Minibinder mutants against a Bacteroides HEAT repeat domain-containing protein

Target sequence: MENFNYNSVPFNYLHCLNPACSRSSNCLRHLAAQHVPAEVARIMAVNPANYPSEAERCIYFRSTEKQRYAWGISALFDNIPYKKAIYLKREIHDLYPRTTYYRILHQERGLSPAEQERISGLFTQIGIGEAPAFDRYTEEYEWDEQHTPKGCVAP

Starting binder sequence: GNEDENKQPGESVRERRQRINAKLYKLQAEIEKSGLPADKKAKLLAAIQRIVAARGRRLARYDRRVNELIAVFKAQ

Predicted starting complex, target first:
Amino acid sequence: MENFNYNSVPFNYLHCLNPACSRSSNCLRHLAAQHVPAEVARIMAVNPANYPSEAERCIYFRSTEKQRYAWGISALFDNIPYKKAIYLKREIHDLYPRTTYYRILHQERGLSPAEQERISGLFTQIGIGEAPAFDRYTEEYEWDEQHTPKGCVAP
Amino acid sequence: GNEDENKQPGESVRERRQRINAKLYKLQAEIEKSGLPADKKAKLLAAIQRIVAARGRRLARYDRRVNELIAVFKAQ
Repeated sequence: MENFNYNSVPFNYLHCLNPACSRSSNCLRHLAAQHVPAEVARIMAVNPANYPSEAERCIYFRSTEKQRYAWGISALFDNIPYKKAIYLKREIHDLYPRTTYYRILHQERGLSPAEQERISGLFTQIGIGEAPAFDRYTEEYEWDEQHTPKGCVAP
Repeated sequence: GNEDENKQPGESVRERRQRINAKLYKLQAEIEKSGLPADKKAKLLAAIQRIVAARGRRLARYDRRVNELIAVFKAQ
């Protein structure tokens, strides 16, 4: 029904096949399990012996709630007074390594909701009432990987 | 510079991860249905696991190692 892109599932992402889980409709591991293509020969799965007795206490639960990511900051400063724009550019450049800043600018690296809030806070701190205008937005599942530090290789 | 030759123009980090994943899924399936001896299949599948387990934030290195394993398989 929905266009689920299984290629977005990290290789060896832990799937859950528990048919009795009361949270399955909201669990990303279950969603991934539902969409495994026939040509995928192997998946990693939660060991059935470790299924929690109470779904609310499941240590594997991963919400299907999508996060709104922003892409591109090319027009971010278009309607901002010059001296305020210089300040904001410096503050945003200081948040990221140089290469990461340019990947954000060119829509190669997205900005999480928390990063969007951080930038909005900078606008508010210097008296700008308009919300930041990012170039485009997407709704993304959160495929959190343990060895990917926050702020690096985000979507 | 020795540029990241495997990166596609305008590709986001997320798009690149998806493309690498697609290559891995295809490679795994091709190994499984190949006519190779079981021990060679096991070694190739184990190599996939080592590359995936060692992946970090350096997507260029990860992409390169996946491409190298694909080449090894095709040379069989």

All structures and binding effects here are computed rather than measured, and may be mistaken.

1. Should the binder carry arginine 57 to leucine, its predicted affinity rises sharply. The loop residue Arg57 has no lasting contact, and Leu57 only grazes target Arg103, so local contacts explain little. The binder shifts: Gln18 gains a hydrogen bond to target Ser8, and Arg58 settles against target His106 and Glu108, while Lys7, Ser12 and Val13 lose contacts. This mutant becomes the template, the best design so far, on which further mutations are made and judged.

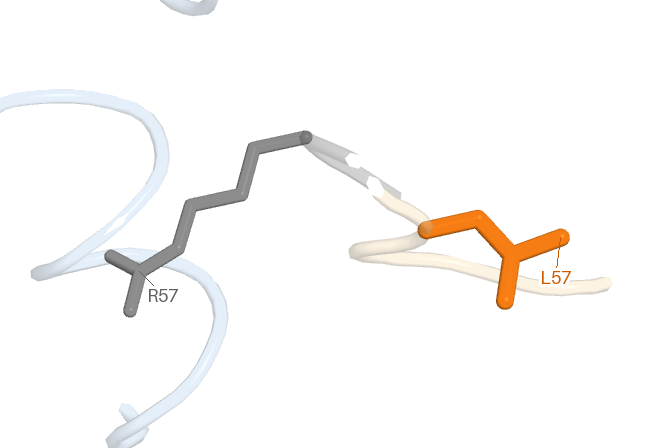
Arginine 57 to leucine, with the old binder overlaid on the new pose, the old side chain gray and the new orange; target residues, blue in close-ups, are too distant to appear. The close-ups each come from a single predicted structure, whose polar contacts are dashed; the text counts only contacts that most of the models share.

2. The predicted effect of arginine 14 to methionine, tyrosine 25 to arginine and glutamate 32 to aspartate, all in helix 1, is positive. Met14 trades a salt bridge with target Glu140 for packing against target Trp71, a natural partner for a nonpolar chain. Arg25 preserves the tyrosine's contacts with target Tyr6, Phe11 and Val40 and its hydrogen bonds to the Val9 and Pro10 backbone. Asp32 still pairs with target Arg42. No single mutation can be credited, and all three enter the template.

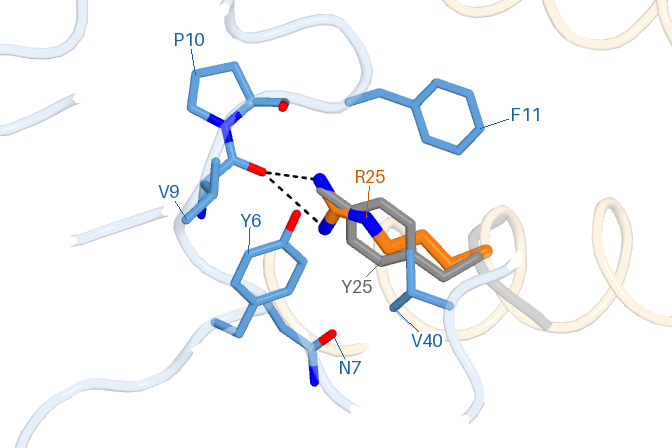
Tyrosine 25 to arginine, beside target Tyr6, Val9, Pro10, Phe11 and Val40.

3. The modelled affinity of the mutant with methionine 14 to arginine, arginine 17 to glutamate and leucine 45 to methionine comes out behind the template. Arg14 recovers the salt bridge with target Glu140, and Met45 reaches target Arg42. However, position 17 loses its hydrogen bond to the target Glu108 backbone, Asn21 loses one to target Val9, and Arg58 stops lying against target His106 and Glu108. These losses may together outweigh the gains.

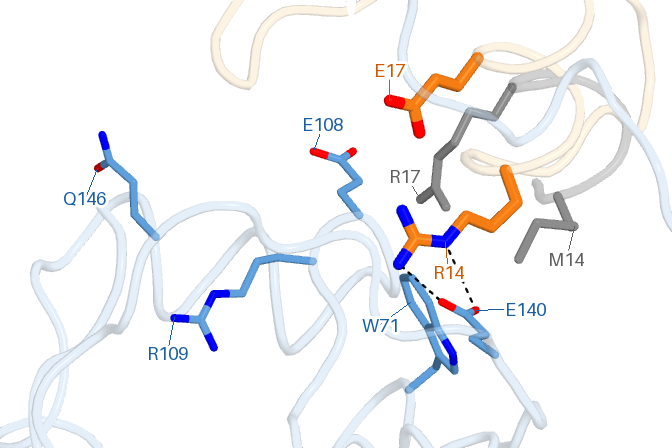
Methionine 14 to arginine and arginine 17 to glutamate, near target Trp71, Glu108 and Glu140.

4. With glutamine 18 to isoleucine, glutamine 49 to methionine and arginine 58 to proline, predicted affinity falls steeply. Ile18 cannot reproduce the hydrogen bonds to target Asn5 and Ser8, and Met49, in helix 2, drops the one to target Asn12. Pro58 gives up the arginine's contacts, including a salt bridge with target Glu108. The binder shifts, plausibly because several polar anchors disappear at once.

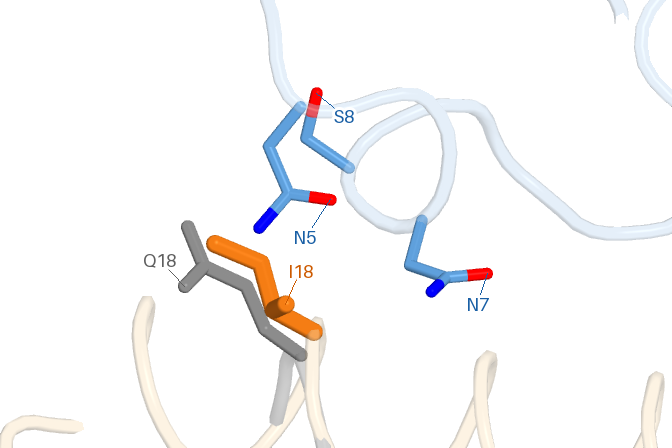
Glutamine 18 to isoleucine, with target Asn5, Asn7 and Ser8.

5. The computed effect of glutamine 18 to asparagine, leucine 24 to valine and leucine 57 to phenylalanine is strongly negative. Asn18 seems too short to keep the hydrogen bonds to target Asn5 and Ser8. Val24 still meets target Phe11, and Phe57 rests on target Arg103. The binder moves, gaining some contacts but losing hydrogen bonds from Arg17 and Asn21 to the backbone of target Glu108 and Val9.

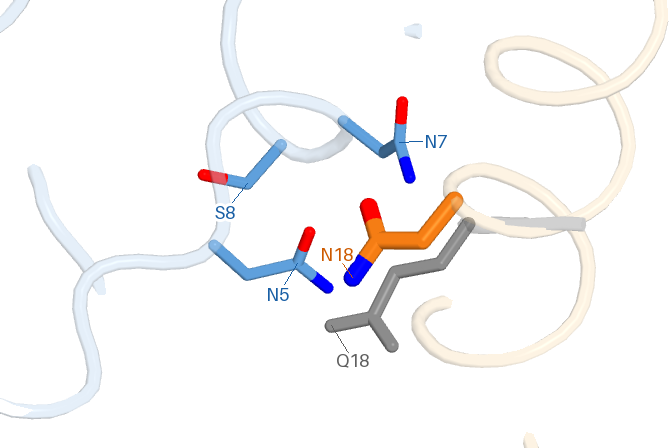
Glutamine 18 to asparagine, with target Asn5, Asn7 and Ser8.

6. Combining alanine 29 to lysine, isoleucine 48 to proline and arginine 58 to lysine puts predicted affinity far behind the template. Lys29 remains peripheral. Pro48 still touches target Phe11, but proline probably disturbs helix 2. In the shifted pose, Lys58 has no salt bridge with target Glu108 and sits near the like charge of target Arg103.

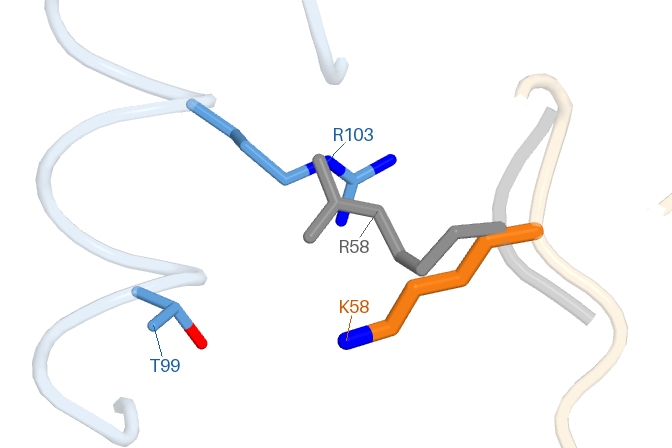
Arginine 58 to lysine near target Thr99 and Arg103, with the old binder overlaid on the new pose.

7. Should the binder carry valine 13 to aspartate, arginine 17 to glutamate, glutamine 18 to arginine and leucine 57 to lysine, its predicted affinity rises. Asp13 forms a salt bridge with target Arg103 and a backbone hydrogen bond with target Glu108. Arg18 keeps the bond to target Ser8 and adds a salt bridge with target Glu140. Glu17 and Lys57 make little or no contact. Arg58 lets go of target Glu108 as Lys7 pairs with it, while Ser12 and Met14 gain contact with target Trp71 and Tyr69, respectively. Better charge matching may contribute, and all four mutations enter the template.

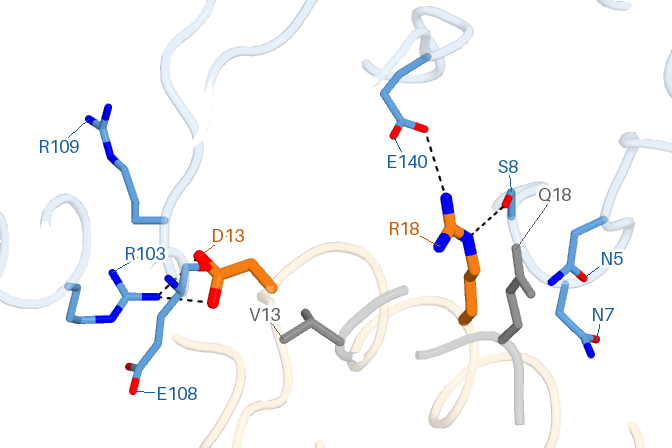
Glutamine 18 to arginine and valine 13 to aspartate, with target Ser8, Arg103, Glu108 and Glu140.

8. The predicted effect of lysine 7 to proline, glutamate 11 to leucine and aspartate 13 to glutamate is neutral, and the template stays. Pro7 forfeits the salt bridge with target Glu108, and Leu11 remains marginal. Glu13 keeps both of the aspartate's interactions and also meets target Arg109. The Lys7 salt bridge is apparently dispensable, or its loss is offset.

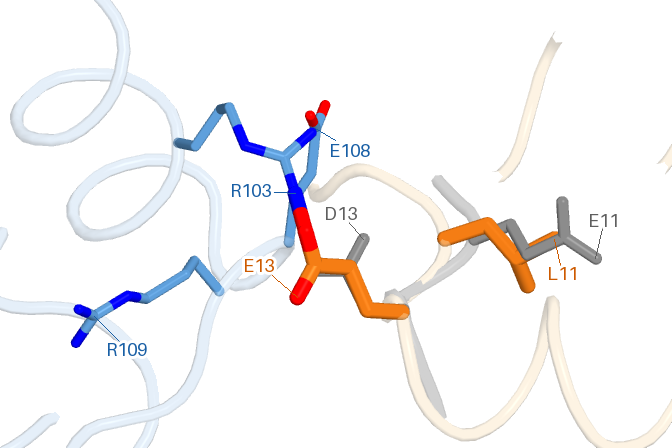
Aspartate 13 to glutamate and glutamate 11 to leucine, with target Arg103, Glu108 and Arg109.

9. The mutant with aspartate 13 to valine, methionine 14 to arginine and arginine 18 to glutamine comes out even in modelled affinity, leaving the template unchanged. Val13 abandons target Arg103 and Glu108 for Trp71. Arg14 takes over the salt bridge with target Glu140, and Gln18 hydrogen bonds to target Asn5 and Ser8. Either position 14 or 18 can apparently supply the positive charge.

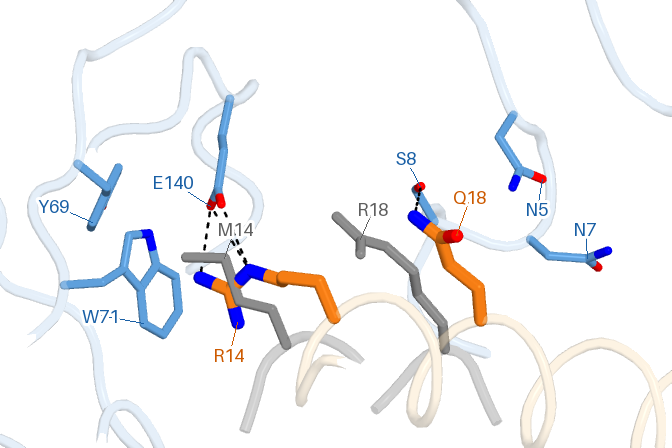
Arginine 18 to glutamine and methionine 14 to arginine, with target Asn5, Ser8, Trp71 and Glu140.

10. Given isoleucine 48 to leucine, arginine 64 to glutamine and alanine 71 to glutamate, predicted affinity holds steady, and the template stays. Leu48 covers target Phe11 as the similarly hydrophobic isoleucine does. Binder positions 64 and 71, in helix 3, make no lasting contact before or after.

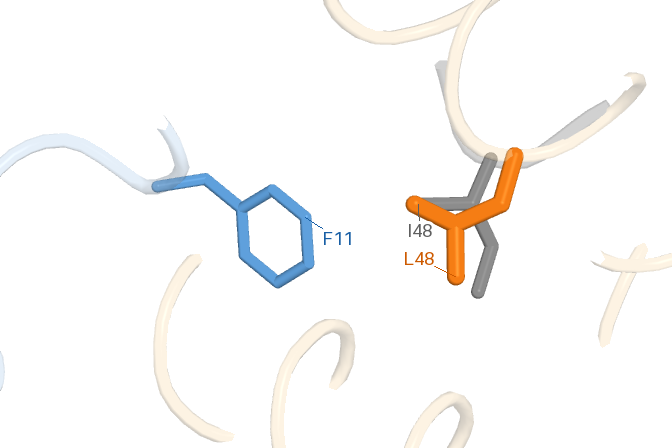
Isoleucine 48 to leucine, beside target Phe11.

11. The computed effect of methionine 14 to phenylalanine, alanine 22 to arginine and arginine 25 to tryptophan is negative. Phe14 keeps the methionine's partners, and Arg22 leans on target Asn7. Trp25 covers target Tyr6, Phe11 and Val40 but lacks the hydrogen bonds to the Val9 and Pro10 backbone. The added packing probably fails to replace them.

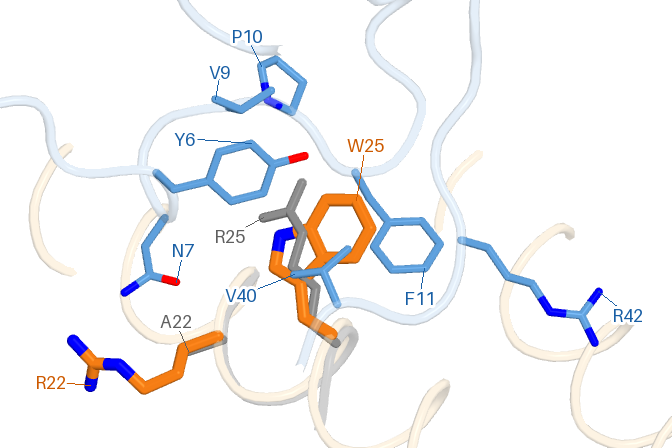
Arginine 25 to tryptophan and alanine 22 to arginine, with target Tyr6, Asn7, Val9, Pro10 and Phe11.

12. The mutant with arginine 18 to serine, alanine 22 to threonine, arginine 25 to serine and glutamine 49 to phenylalanine comes out far behind in predicted affinity. It cannot be placed reliably on the target, so its contacts are unknown. Serines are probably too short to replace the two arginines along target residues 6 to 11, and phenylalanine cannot make the hydrogen bond to target Asn12.

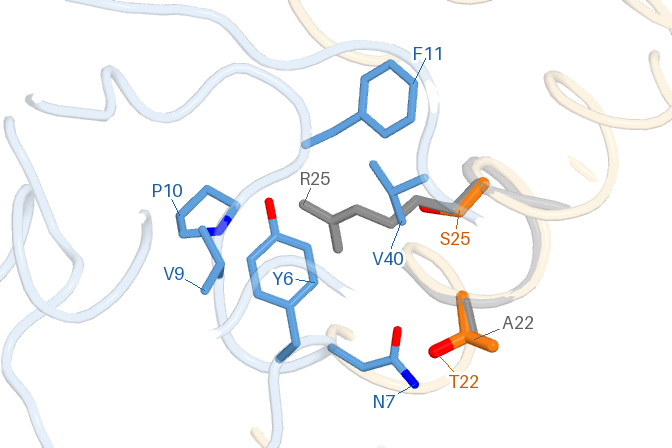
Arginine 25 to serine and alanine 22 to threonine, overlaid on the template's pose near target Tyr6, Asn7 and Phe11.

13. Should the binder carry glutamate 17 to tyrosine, arginine 18 to tryptophan, glutamine 28 to glutamate and aspartate 32 to glutamate, its predicted affinity falls. Tyr17 only brushes the target, while Glu28 and Glu32 both stay with target Arg42. Trp18 lies against target Asn7 and Ser8 but loses the Ser8 hydrogen bond and the Glu140 salt bridge, a likely cost.

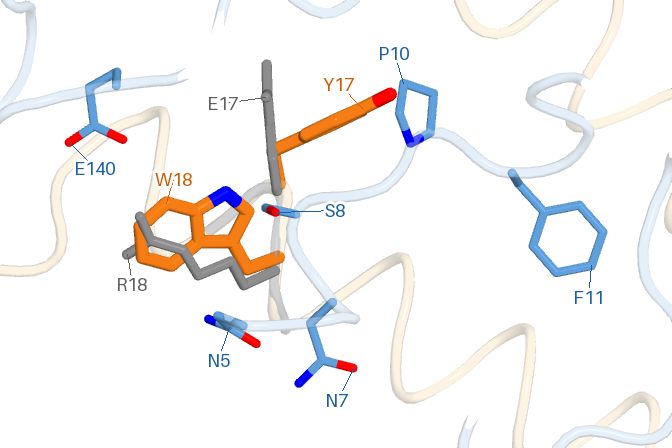
Arginine 18 to tryptophan and glutamate 17 to tyrosine, with target Asn7, Ser8, Phe11 and Glu140.

14. The predicted effect of arginine 25 to proline is strongly negative. No dependable binding position emerges. Proline removes the side chain that meets target Tyr6 and Phe11 and bonds to the backbone between them, and it probably also distorts helix 1.

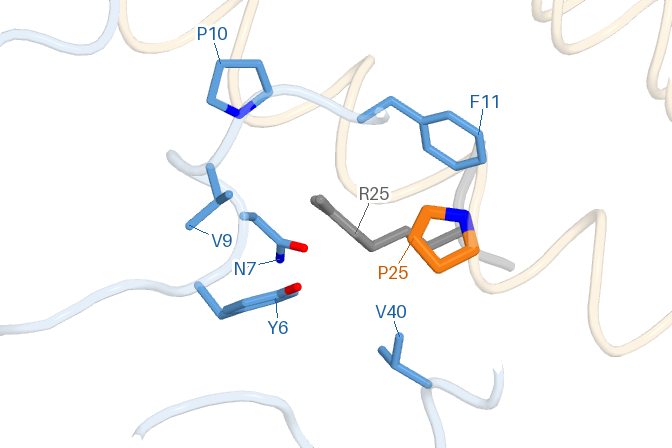
Arginine 25 to proline, overlaid on the template's pose near target Tyr6, Val9, Pro10 and Phe11.

15. With glutamate 11 to serine, aspartate 13 to histidine and leucine 45 to valine, modelled affinity comes out behind the template. Ser11 and Val45 remain marginal. His13 loses the salt bridge with target Arg103 and the backbone bond with target Glu108, and neighbouring Lys7, Ser12 and Met14 shed contacts too. This end of the interface seems to loosen without the compensation seen in mutant 9.

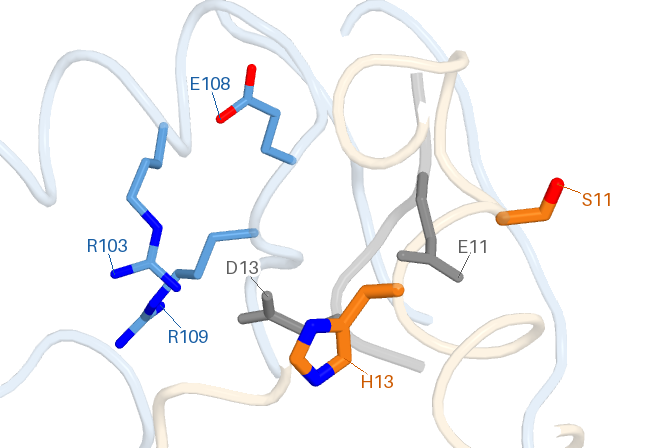
Aspartate 13 to histidine and glutamate 11 to serine, with target Arg103, Glu108 and Arg109.

16. Given glutamate 11 to tyrosine, aspartate 13 to glutamine, aspartate 32 to glutamate and isoleucine 48 to leucine, predicted affinity falls. Tyr11, Glu32 and Leu48 keep their predecessors' contacts. Gln13 retains the backbone bond with target Glu108 but has no charge to pair with target Arg103, which may account for part of the decline.

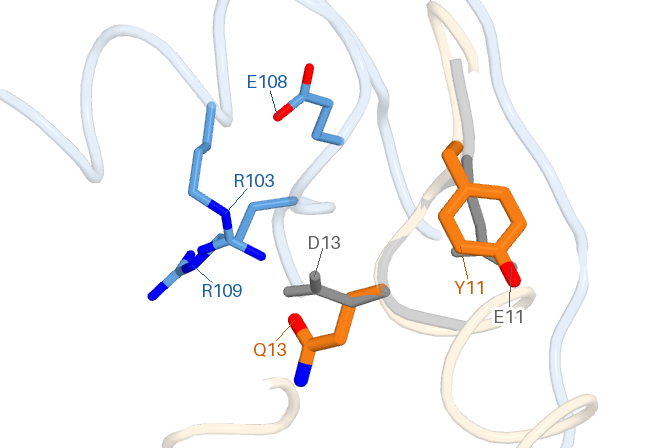
Aspartate 13 to glutamine and glutamate 11 to tyrosine, with target Arg103, Glu108 and Arg109.

17. The computed effect of lysine 7 to arginine is neutral, and the template stays. Both positive side chains pair with target Glu108 from this loop, and the arginine's extra packing there brings no evident benefit.

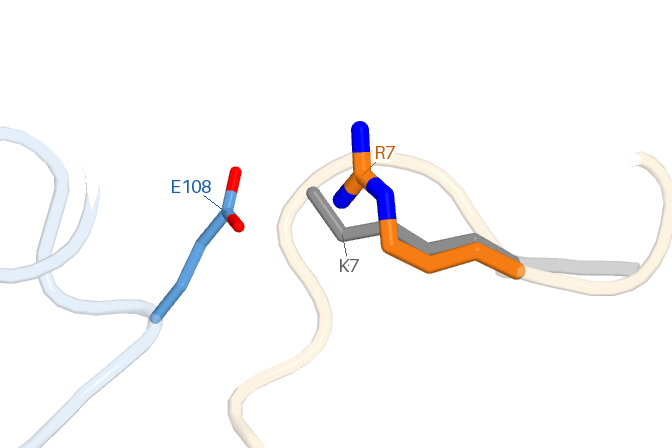
Lysine 7 to arginine, beside target Glu108.

18. The mutant with asparagine 21 to leucine, alanine 22 to serine and glutamine 49 to threonine comes out far behind in predicted affinity. Leu21 touches target Phe11 but cannot hydrogen bond to the backbone of target Asn7 and Val9. Ser22 stays marginal, Thr49 no longer reaches target Asn12, and Gln28 leaves target Phe11. The missing hydrogen bonds are a likely cause.

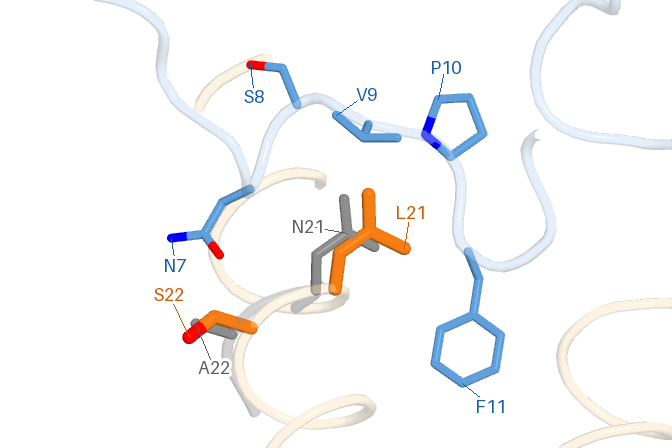
Asparagine 21 to leucine and alanine 22 to serine, with target Asn7, Val9 and Phe11.

19. Should the binder carry serine 12 to alanine, asparagine 21 to histidine, glutamine 28 to isoleucine and aspartate 32 to glutamate, its predicted affinity falls steeply. Ala12 and Glu32 keep their partners, and His21 preserves the bonds to the target Asn7 and Val9 backbone. Ile28 loses target Arg42, and Arg25 loses its bond to target Pro10. These modest changes do not fully explain so large a drop.

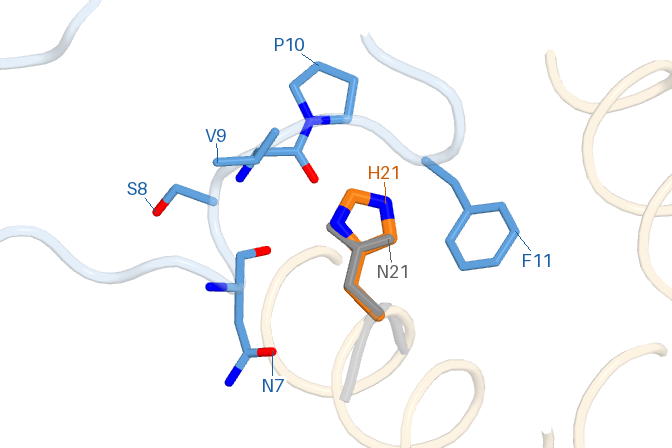
Asparagine 21 to histidine, with target Asn7, Val9, Pro10 and Phe11.

The best design overall is mutant 7, which also carries the mutations of mutant 2. It has a confidently modelled interface and is predicted to bind far better than the starting binder.

Final binder sequence: GNEDENKQPGESDMERERRINAKLRKLQAEIDKSGLPADKKAKLLAAIQRIVAARGKRLARYDRRVNELIAVFKAQ

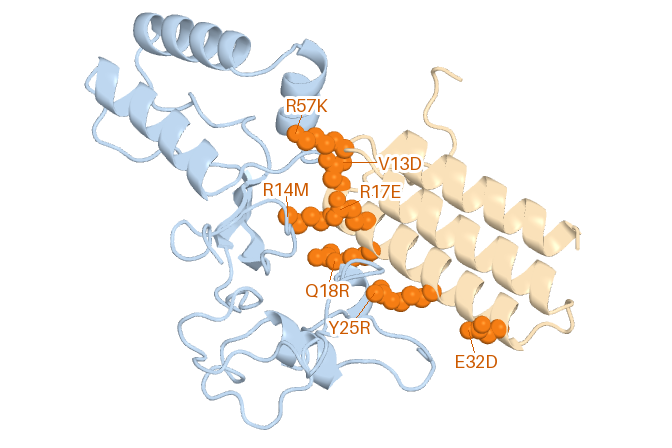
The final complex, with the target pale blue, the binder pale orange and side chains that differ from the start as orange spheres.

The predictions favor a helix 1 that hydrogen bonds along the target stretch from Tyr6 to Phe11. That means arginine or glutamine at binder position 18, asparagine at 21, and at 25 a long side chain such as arginine that both packs and bonds to the target backbone. Binder Leu24, Ile48 (or leucine) and Val52 give target Phe11 hydrophobic cover, with Gln28 alongside and Gln49 bonding to target Asn12.

Around this core, the favored designs match the target's charges: an acid at binder position 32 for Arg42, preferably another at 13 for Arg103, and an arginine at 18 or 14 for Glu140. Binder Met14 suits target Tyr69 and Trp71, while position 7 is tolerant.

The predictions disfavor proline in the contacting helices, and short or hydrophobic replacements for the hydrogen bonding residues at binder positions 18, 21, 25 and 49. Most of these preferences are inferred from mutants with several mutations, and only proline at 25 is shown to be unfavorable on its own.